The target was a bacterial phosphoribosyl-ATP pyrophosphatase, an enzyme of histidine biosynthesis. Its site was a mostly helical surface with exposed tyrosines, a cluster of acidic side chains and a few basic ones.

Target sequence: MTEPLDPLMRLMQTLAERAETRPSGSYTTKLMEGGAAKIGQKVREEAEELIEAALETGDTGRAHFVYEAADLVYHTLVLLAWKGVDLTEVAAELARREGTSGLVEKASRKTNHNSSEK

Starting minibinder, 92 residues: MLEELAELIFEYMVNDEKGRKKLLEFFKEEVEKHEKEKLLEILKSFAFMEALIDRTAEIYREKQGVEPDPDDVHYHAKDVVREFKEYVKRNQ

A model of the two together, with the target as the first chain:
Amino acid sequence: MTEPLDPLMRLMQTLAERAETRPSGSYTTKLMEGGAAKIGQKVREEAEELIEAALETGDTGRAHFVYEAADLVYHTLVLLAWKGVDLTEVAAELARREGTSGLVEKASRKTNHNSSEK
Amino acid sequence: MLEELAELIFEYMVNDEKGRKKLLEFFKEEVEKHEKEKLLEILKSFAFMEALIDRTAEIYREKQGVEPDPDDVHYHAKDVVREFKEYVKRNQ
């Protein structure tokens, strides 16, 4: 099995590019030109829709919930791109909270030293 | 409602200001024609949203001669449906 780009990482890359190029007529361009206030409004709206979808049952309810979760993630990434924050910075913060042993363990296997990486 | 809304979403995609005006007129007409709860039931339907996105993409291809960006179709449609739901809720 090859290691294809993670869809979230591919999306983050695309959104970072769109933050720079601002394609005319693009949905993301409209959001980014509205700044944190407009993008934040969409984040709140998608979060509310996700919570509503959580109450739905069955396979259809599950599919709808996943759909809304993807939309919330999408708009969070748009806000990151607008701010100029890379998704890896968010991942590093989460890892820091967990003591980062997973990331340090990978590096330690190569060097025989157990040291903090960031 | 599906066909007409899909055409209006297309117009909103290609001309934001004109499309927005037509959408608002459409929301007003639909609230006058139908019960609030019936409209909300349709607008909350996952199947309706999927059909709307698919139809909007078809209209885009027919009128523009090219494939639309799938994110553009998807999120313009969601944005419109969300605004329509909000309009229906506040108009009572």

Every structure and outcome here was computed, and none was measured.

Most starting contacts came from binder helix 5. Its Y75 sat among target Y27, D71, Y74 and H75, while its K78 and R82 faced the acidic cluster of target E45, E46, E49, E68 and D71. From helix 4, binder F46 and M49 reached target Y67. Each candidate was built on the parent sequence, meaning the best design at that point.

Candidate 1 carried D72F and R82N in helix 5. Predicted affinity was greatly diminished versus the parent sequence. Binder D72 had hydrogen-bonded to the backbone of target Y27, and binder R82 had formed salt bridges with target E45, E46 and E49. Phenylalanine cannot make that hydrogen bond and asparagine has no charge, so either loss could have mattered. No reliable pose emerged to show new contacts.

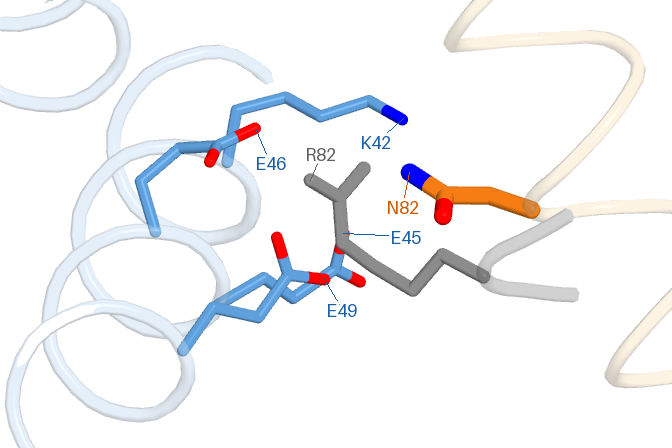
R82N near target K42, E45, E46 and E49, with the old side chain gray, the new one orange and target residues blue. Here and below, any dashes link polar atoms that lie close in one sampled model; the text goes by what most predictions agree on, which may be fewer bonds.

For candidate 2, D69H with E86Y, the model expected binding to hold. Binder loop position 69 traded a salt bridge with target R18 for a hydrogen bond and packing, perhaps an even exchange. In helix 5, E86Y removed a negative charge near target E45, which the tyrosine only grazed. The parent sequence was kept.

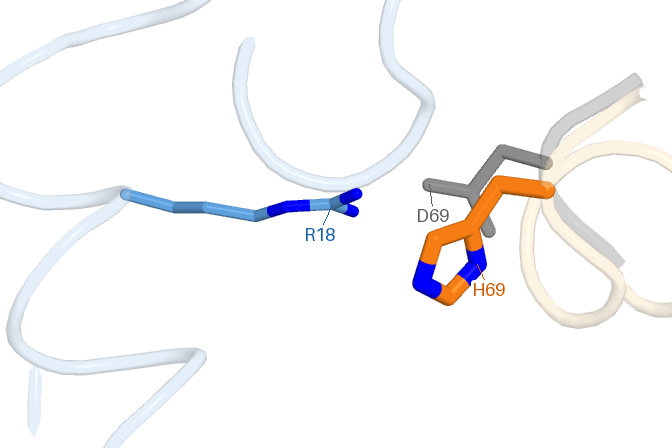
D69H beside target R18.

With M49I, H76A and K78V in place in candidate 3, predicted binding fell. Binder M49 had rested on target Y67, binder H76 had engaged target Y27 and K30, and binder K78 had formed salt bridges with target E46, E49, E68 and D71. Removing a cation from four carboxylates was a plausible cause, but the pose was uncertain and the three effects could not be separated.

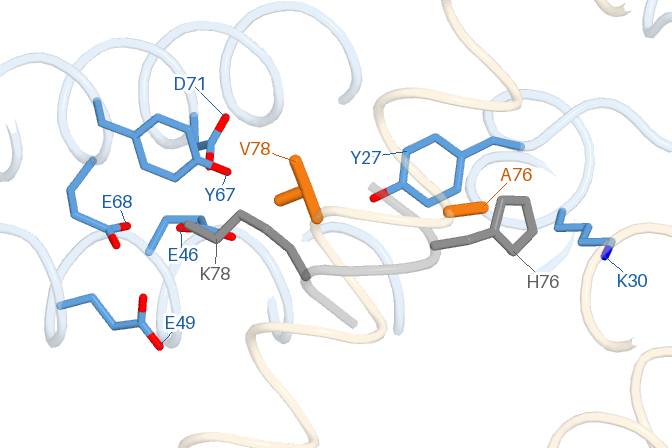
K78V and H76A with target Y27, K30, E46, E49, E68 and D71.

Candidate 4, the F46Q and K78Y variant, was predicted to bind less tightly than the parent sequence. Binder F46 had covered target A63, H64 and Y67, whereas glutamine reached only Y67. The new tyrosine lay against target Y67 and D71 but gave up all four of the lysine's salt bridges, and binder Y75 lost its hold on target D71. Fresh contacts around target Y27 and K30 apparently did not compensate.

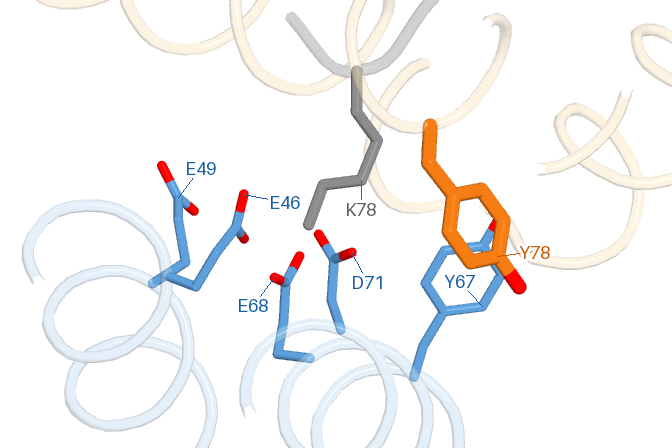
K78Y among target E46, E49, Y67, E68 and D71.

Candidate 5 combined D71V, Y75V and K89H in helix 5, and its computed affinity was sharply diminished. Binder D71 had leaned on target Y74, while binder K89 had made no lasting contact. The complex could not be placed with confidence. Valine was probably too short to fill the aromatic pocket occupied by binder Y75, although that replacement was not tested alone.

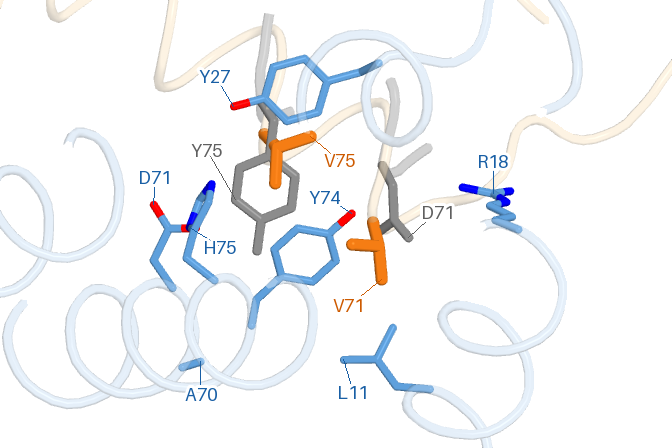
Y75V and D71V with target Y27, D71, Y74 and H75.

For Y12E and F46Y, candidate 6, binding was expected to stay about level. Binder Y46 preserved the packing on target A63, H64 and Y67, suggesting room for a hydroxyl on the ring. In helix 1, position 12 lost a glancing contact with target K30. Binder D16 and H76 also let go of that lysine, while binder D71 gained a hydrogen bond to target Y74. Neither replacement was carried forward.

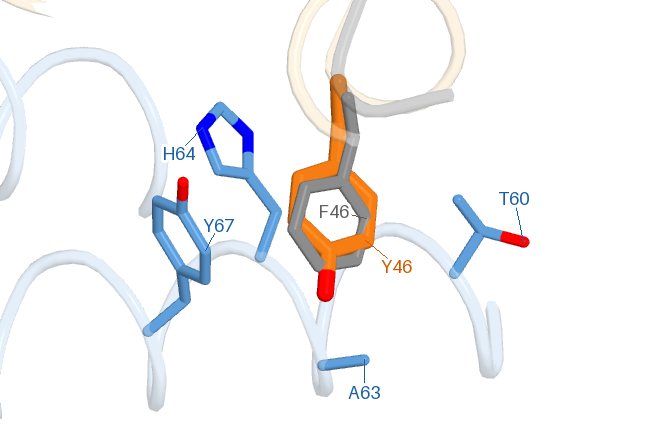
F46Y beside target T60, A63, H64 and Y67.

With F46A and K78Q in candidate 7, modelled binding fell. No dependable pose was found, but alanine lacks the ring that had covered target A63, H64 and Y67, and neutral glutamine cannot form salt bridges in the acidic cluster. As in candidate 4, the two positions changed together, leaving their shares of the loss unknown.

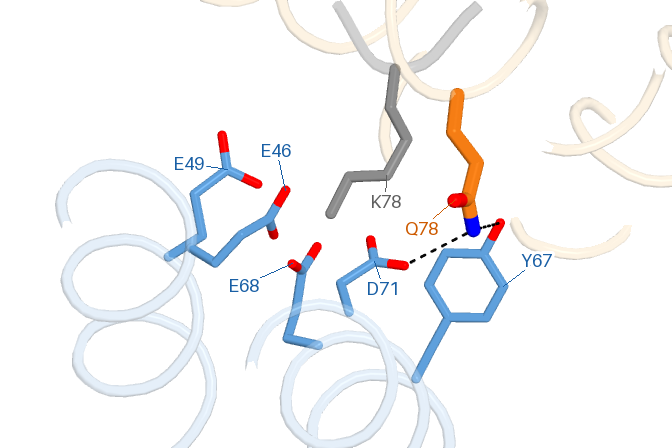
K78Q among target E46, E49, Y67, E68 and D71.

Candidate 8, bearing K36S, E37S and Y75F, was predicted to bind more tightly than the parent sequence. Binder F75 kept all four packing partners of the tyrosine while giving up its hydrogen bond to target D71. Binder H74 gained packing on that aspartate, and binder D71 gained a hydrogen bond to target Y74. The hydroxyl may not have repaid the cost of its burial, though the two helix 3 serines, which had no steady target contact, could have acted indirectly. This became the parent sequence.

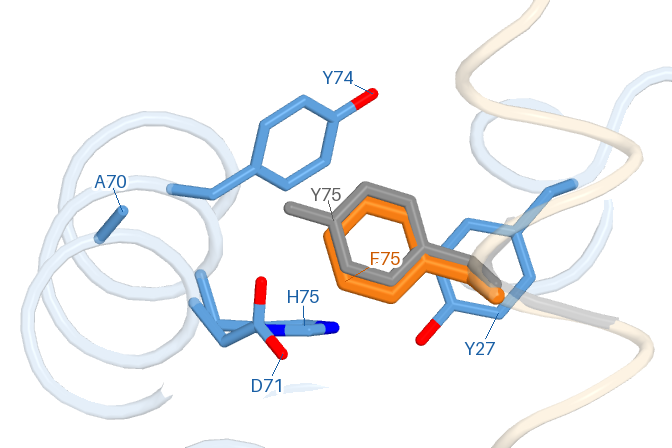
Y75F among target Y27, A70, D71, Y74 and H75.

Candidate 9 introduced D72S, F75R and R82K, and predicted affinity dropped far below that of the parent sequence. The model settled on no trustworthy pose. Arginine brought a charge to a pocket that had held a neutral ring, serine may have been too short to reach the backbone of target Y27, and lysine may have spanned three target glutamates less well than arginine.

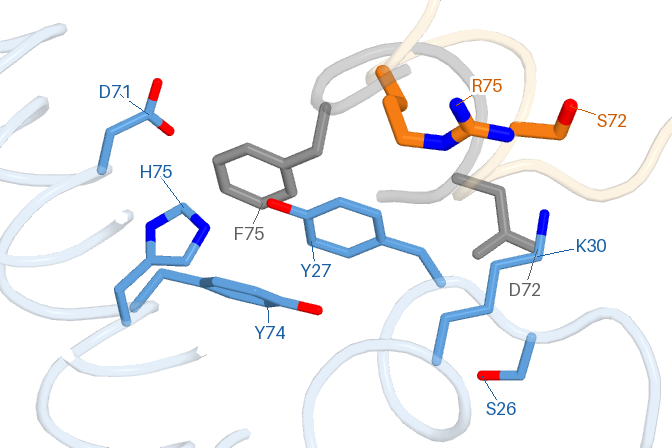
F75R and D72S with target S26, Y27, K30, D71, Y74 and H75.

For F75M with R82A, candidate 10, the model expected binding to fall. Methionine still packed against target Y27, Y74 and H75 but no longer against target D71, suggesting that a flexible chain filled the pocket less fully than a ring. Alanine merely brushed target E45 and surrendered three salt bridges. Either change could have been responsible.

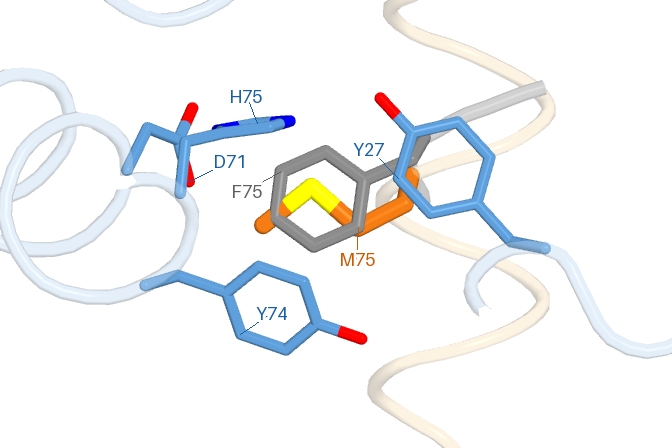
F75M among target Y27, D71, Y74 and H75.

With F46I and D71Y in candidate 11, computed binding weakened. Isoleucine held target H64 and Y67 but missed A63. Binder Y71 reached target L11 and still lay against target Y74, but lacked the aspartate's hydrogen bond to it. The added hydrophobic contact seemingly did not cover these losses.

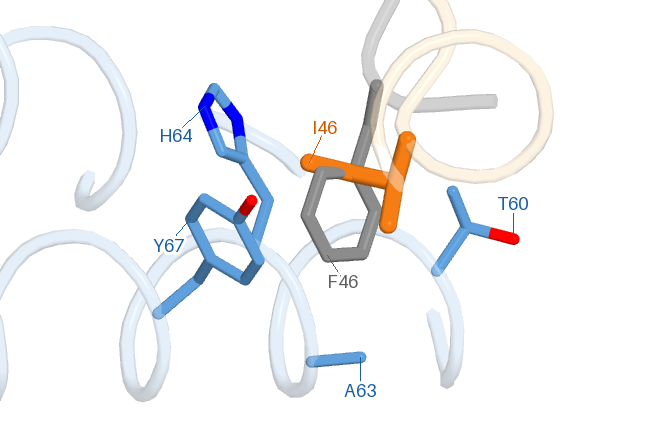
F46I beside target T60, A63, H64 and Y67.

Candidate 12, the D71M and F75N variant, was predicted to bind far less tightly than the parent sequence. Its placement on the target was unresolved. Methionine removed the carboxylate that had hydrogen-bonded to target Y74, and asparagine offered a small polar group to the aromatic pocket. The result fitted a preference for a ring at binder position 75 without isolating it.

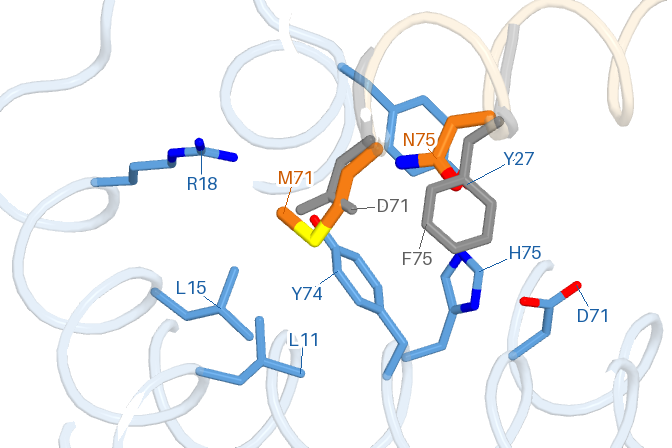
D71M and F75N laid onto the parent sequence's pose, with target L11, R18, Y27, D71, Y74 and H75.

Candidate 13 paired I42L with E50K, and predicted affinity improved over the parent sequence. Position 42 in binder helix 3 had no steady target contact before or after, and K50 in helix 4 only skimmed target Y67, so the contacts did not explain the gain. A more positive binder may have suited the acidic site, or leucine may have helped the fold. Both replacements were carried forward.

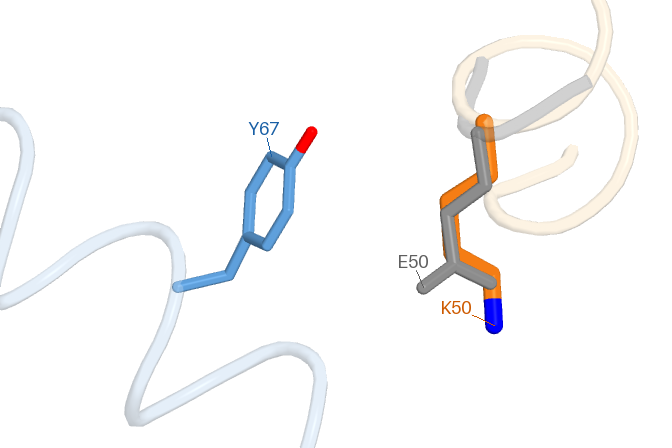
E50K near target Y67.

For E30Q and H76F, candidate 14, the model expected binding to rise. Binder H76 had packed against target Y27 and hydrogen-bonded to target K30, whereas phenylalanine packed against both. A tyrosine ring and a lysine's hydrocarbon stem plausibly favored a nonpolar partner. Binder Q30 in helix 2 made no lasting target contact, though an indirect contribution remained possible. Both replacements entered the parent sequence.

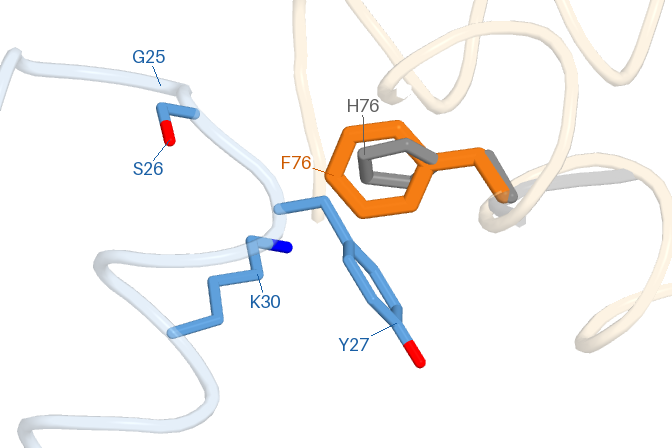
H76F beside target G25, S26, Y27 and K30.

With H34Y and V81A in candidate 15, predicted binding stayed level. Neither binder position, 34 in a loop or 81 in helix 5, engaged the target steadily before or after, which probably explained the tolerance. The parent sequence was unchanged.

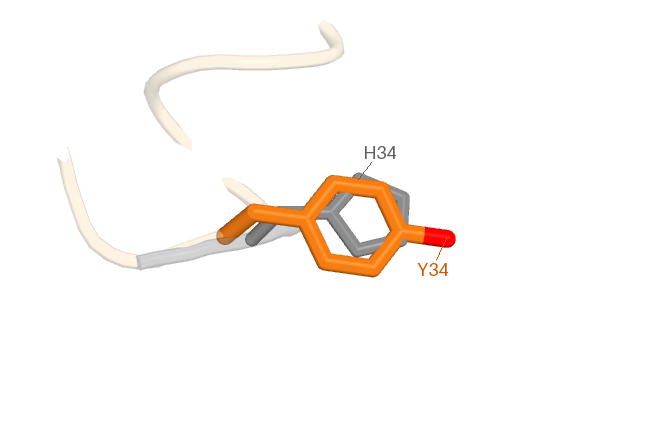
H34Y, with no target residue near enough to be drawn.

Candidate 16, with F46L, M49L and I53T in helix 4, was modelled as binding less tightly than the parent sequence. Binder L46 missed target A63, as isoleucine and glutamine had, and binder T53 lost a faint contact with target Y67. Binder L49 and K50 now packed on that tyrosine, but this apparently could not make up for the losses.

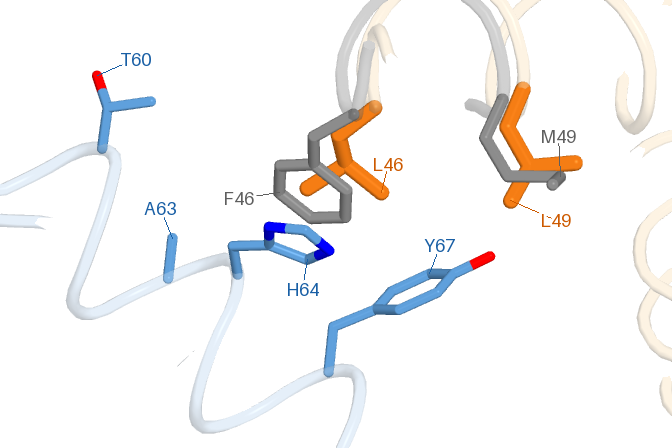
F46L and M49L with target T60, A63, H64 and Y67.

Candidate 17 joined D69H to R82M, and predicted affinity was diminished. Binder H69 again hydrogen-bonded to target R18 and packed against it. Methionine rested on target E45 and E49 without the arginine's salt bridges, and target E49 paired with binder K85 instead of K78. Since D69H had been tolerated in candidate 2, the missing charge at position 82 was the likelier cause.

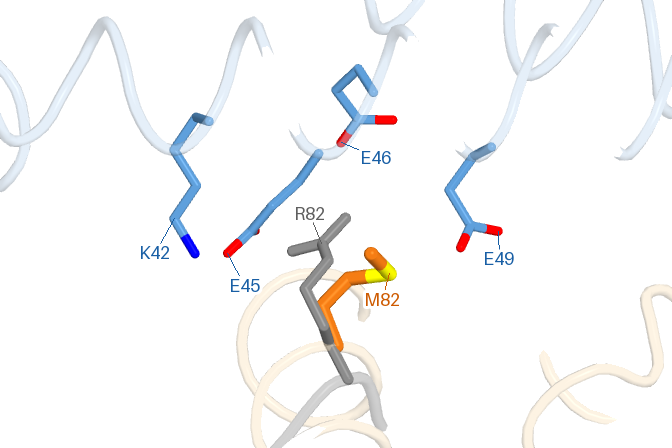
R82M near target K42, E45, E46 and E49.

The best design overall was candidate 14, which carried E30Q, K36S, E37S, I42L, E50K, Y75F and H76F. It was predicted to bind far better than the starting design, with a confidently modelled interface.

Final sequence: MLEELAELIFEYMVNDEKGRKKLLEFFKEQVEKHESSKLLELLKSFAFMKALIDRTAEIYREKQGVEPDPDDVHFFAKDVVREFKEYVKRNQ

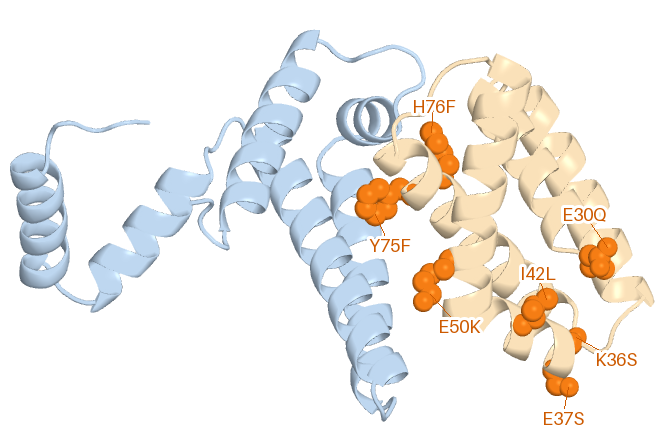
The final complex, with the target pale blue, the binder pale orange and side chains that differ from the start as orange spheres.

The predictions favored a binder whose helix 5 offered rings to the target's aromatic patch and cations to its acidic cluster. Phenylalanine suited position 75, among target Y27, D71, Y74 and H75, and position 76, against target Y27 and K30. Binder K78 and R82 supplied the charge, and every candidate that replaced either fared worse, even with lysine at 82. On helix 4, position 46 appeared to need phenylalanine or tyrosine to span target A63, H64 and Y67.

Around this core, binder D16, D69 and D79 paired with target K30, R18 and K42 respectively, although histidine was tolerated at 69. Binder D71 and D72 hydrogen-bonded to target Y74 and the target Y27 backbone, and were best left as aspartates. The predictions argued against nonaromatic side chains at binder positions 46 and 75, and against trading the salt bridges at 78 and 82 for packing. Because every candidate held several replacements, these preferences remained inferences from combined changes.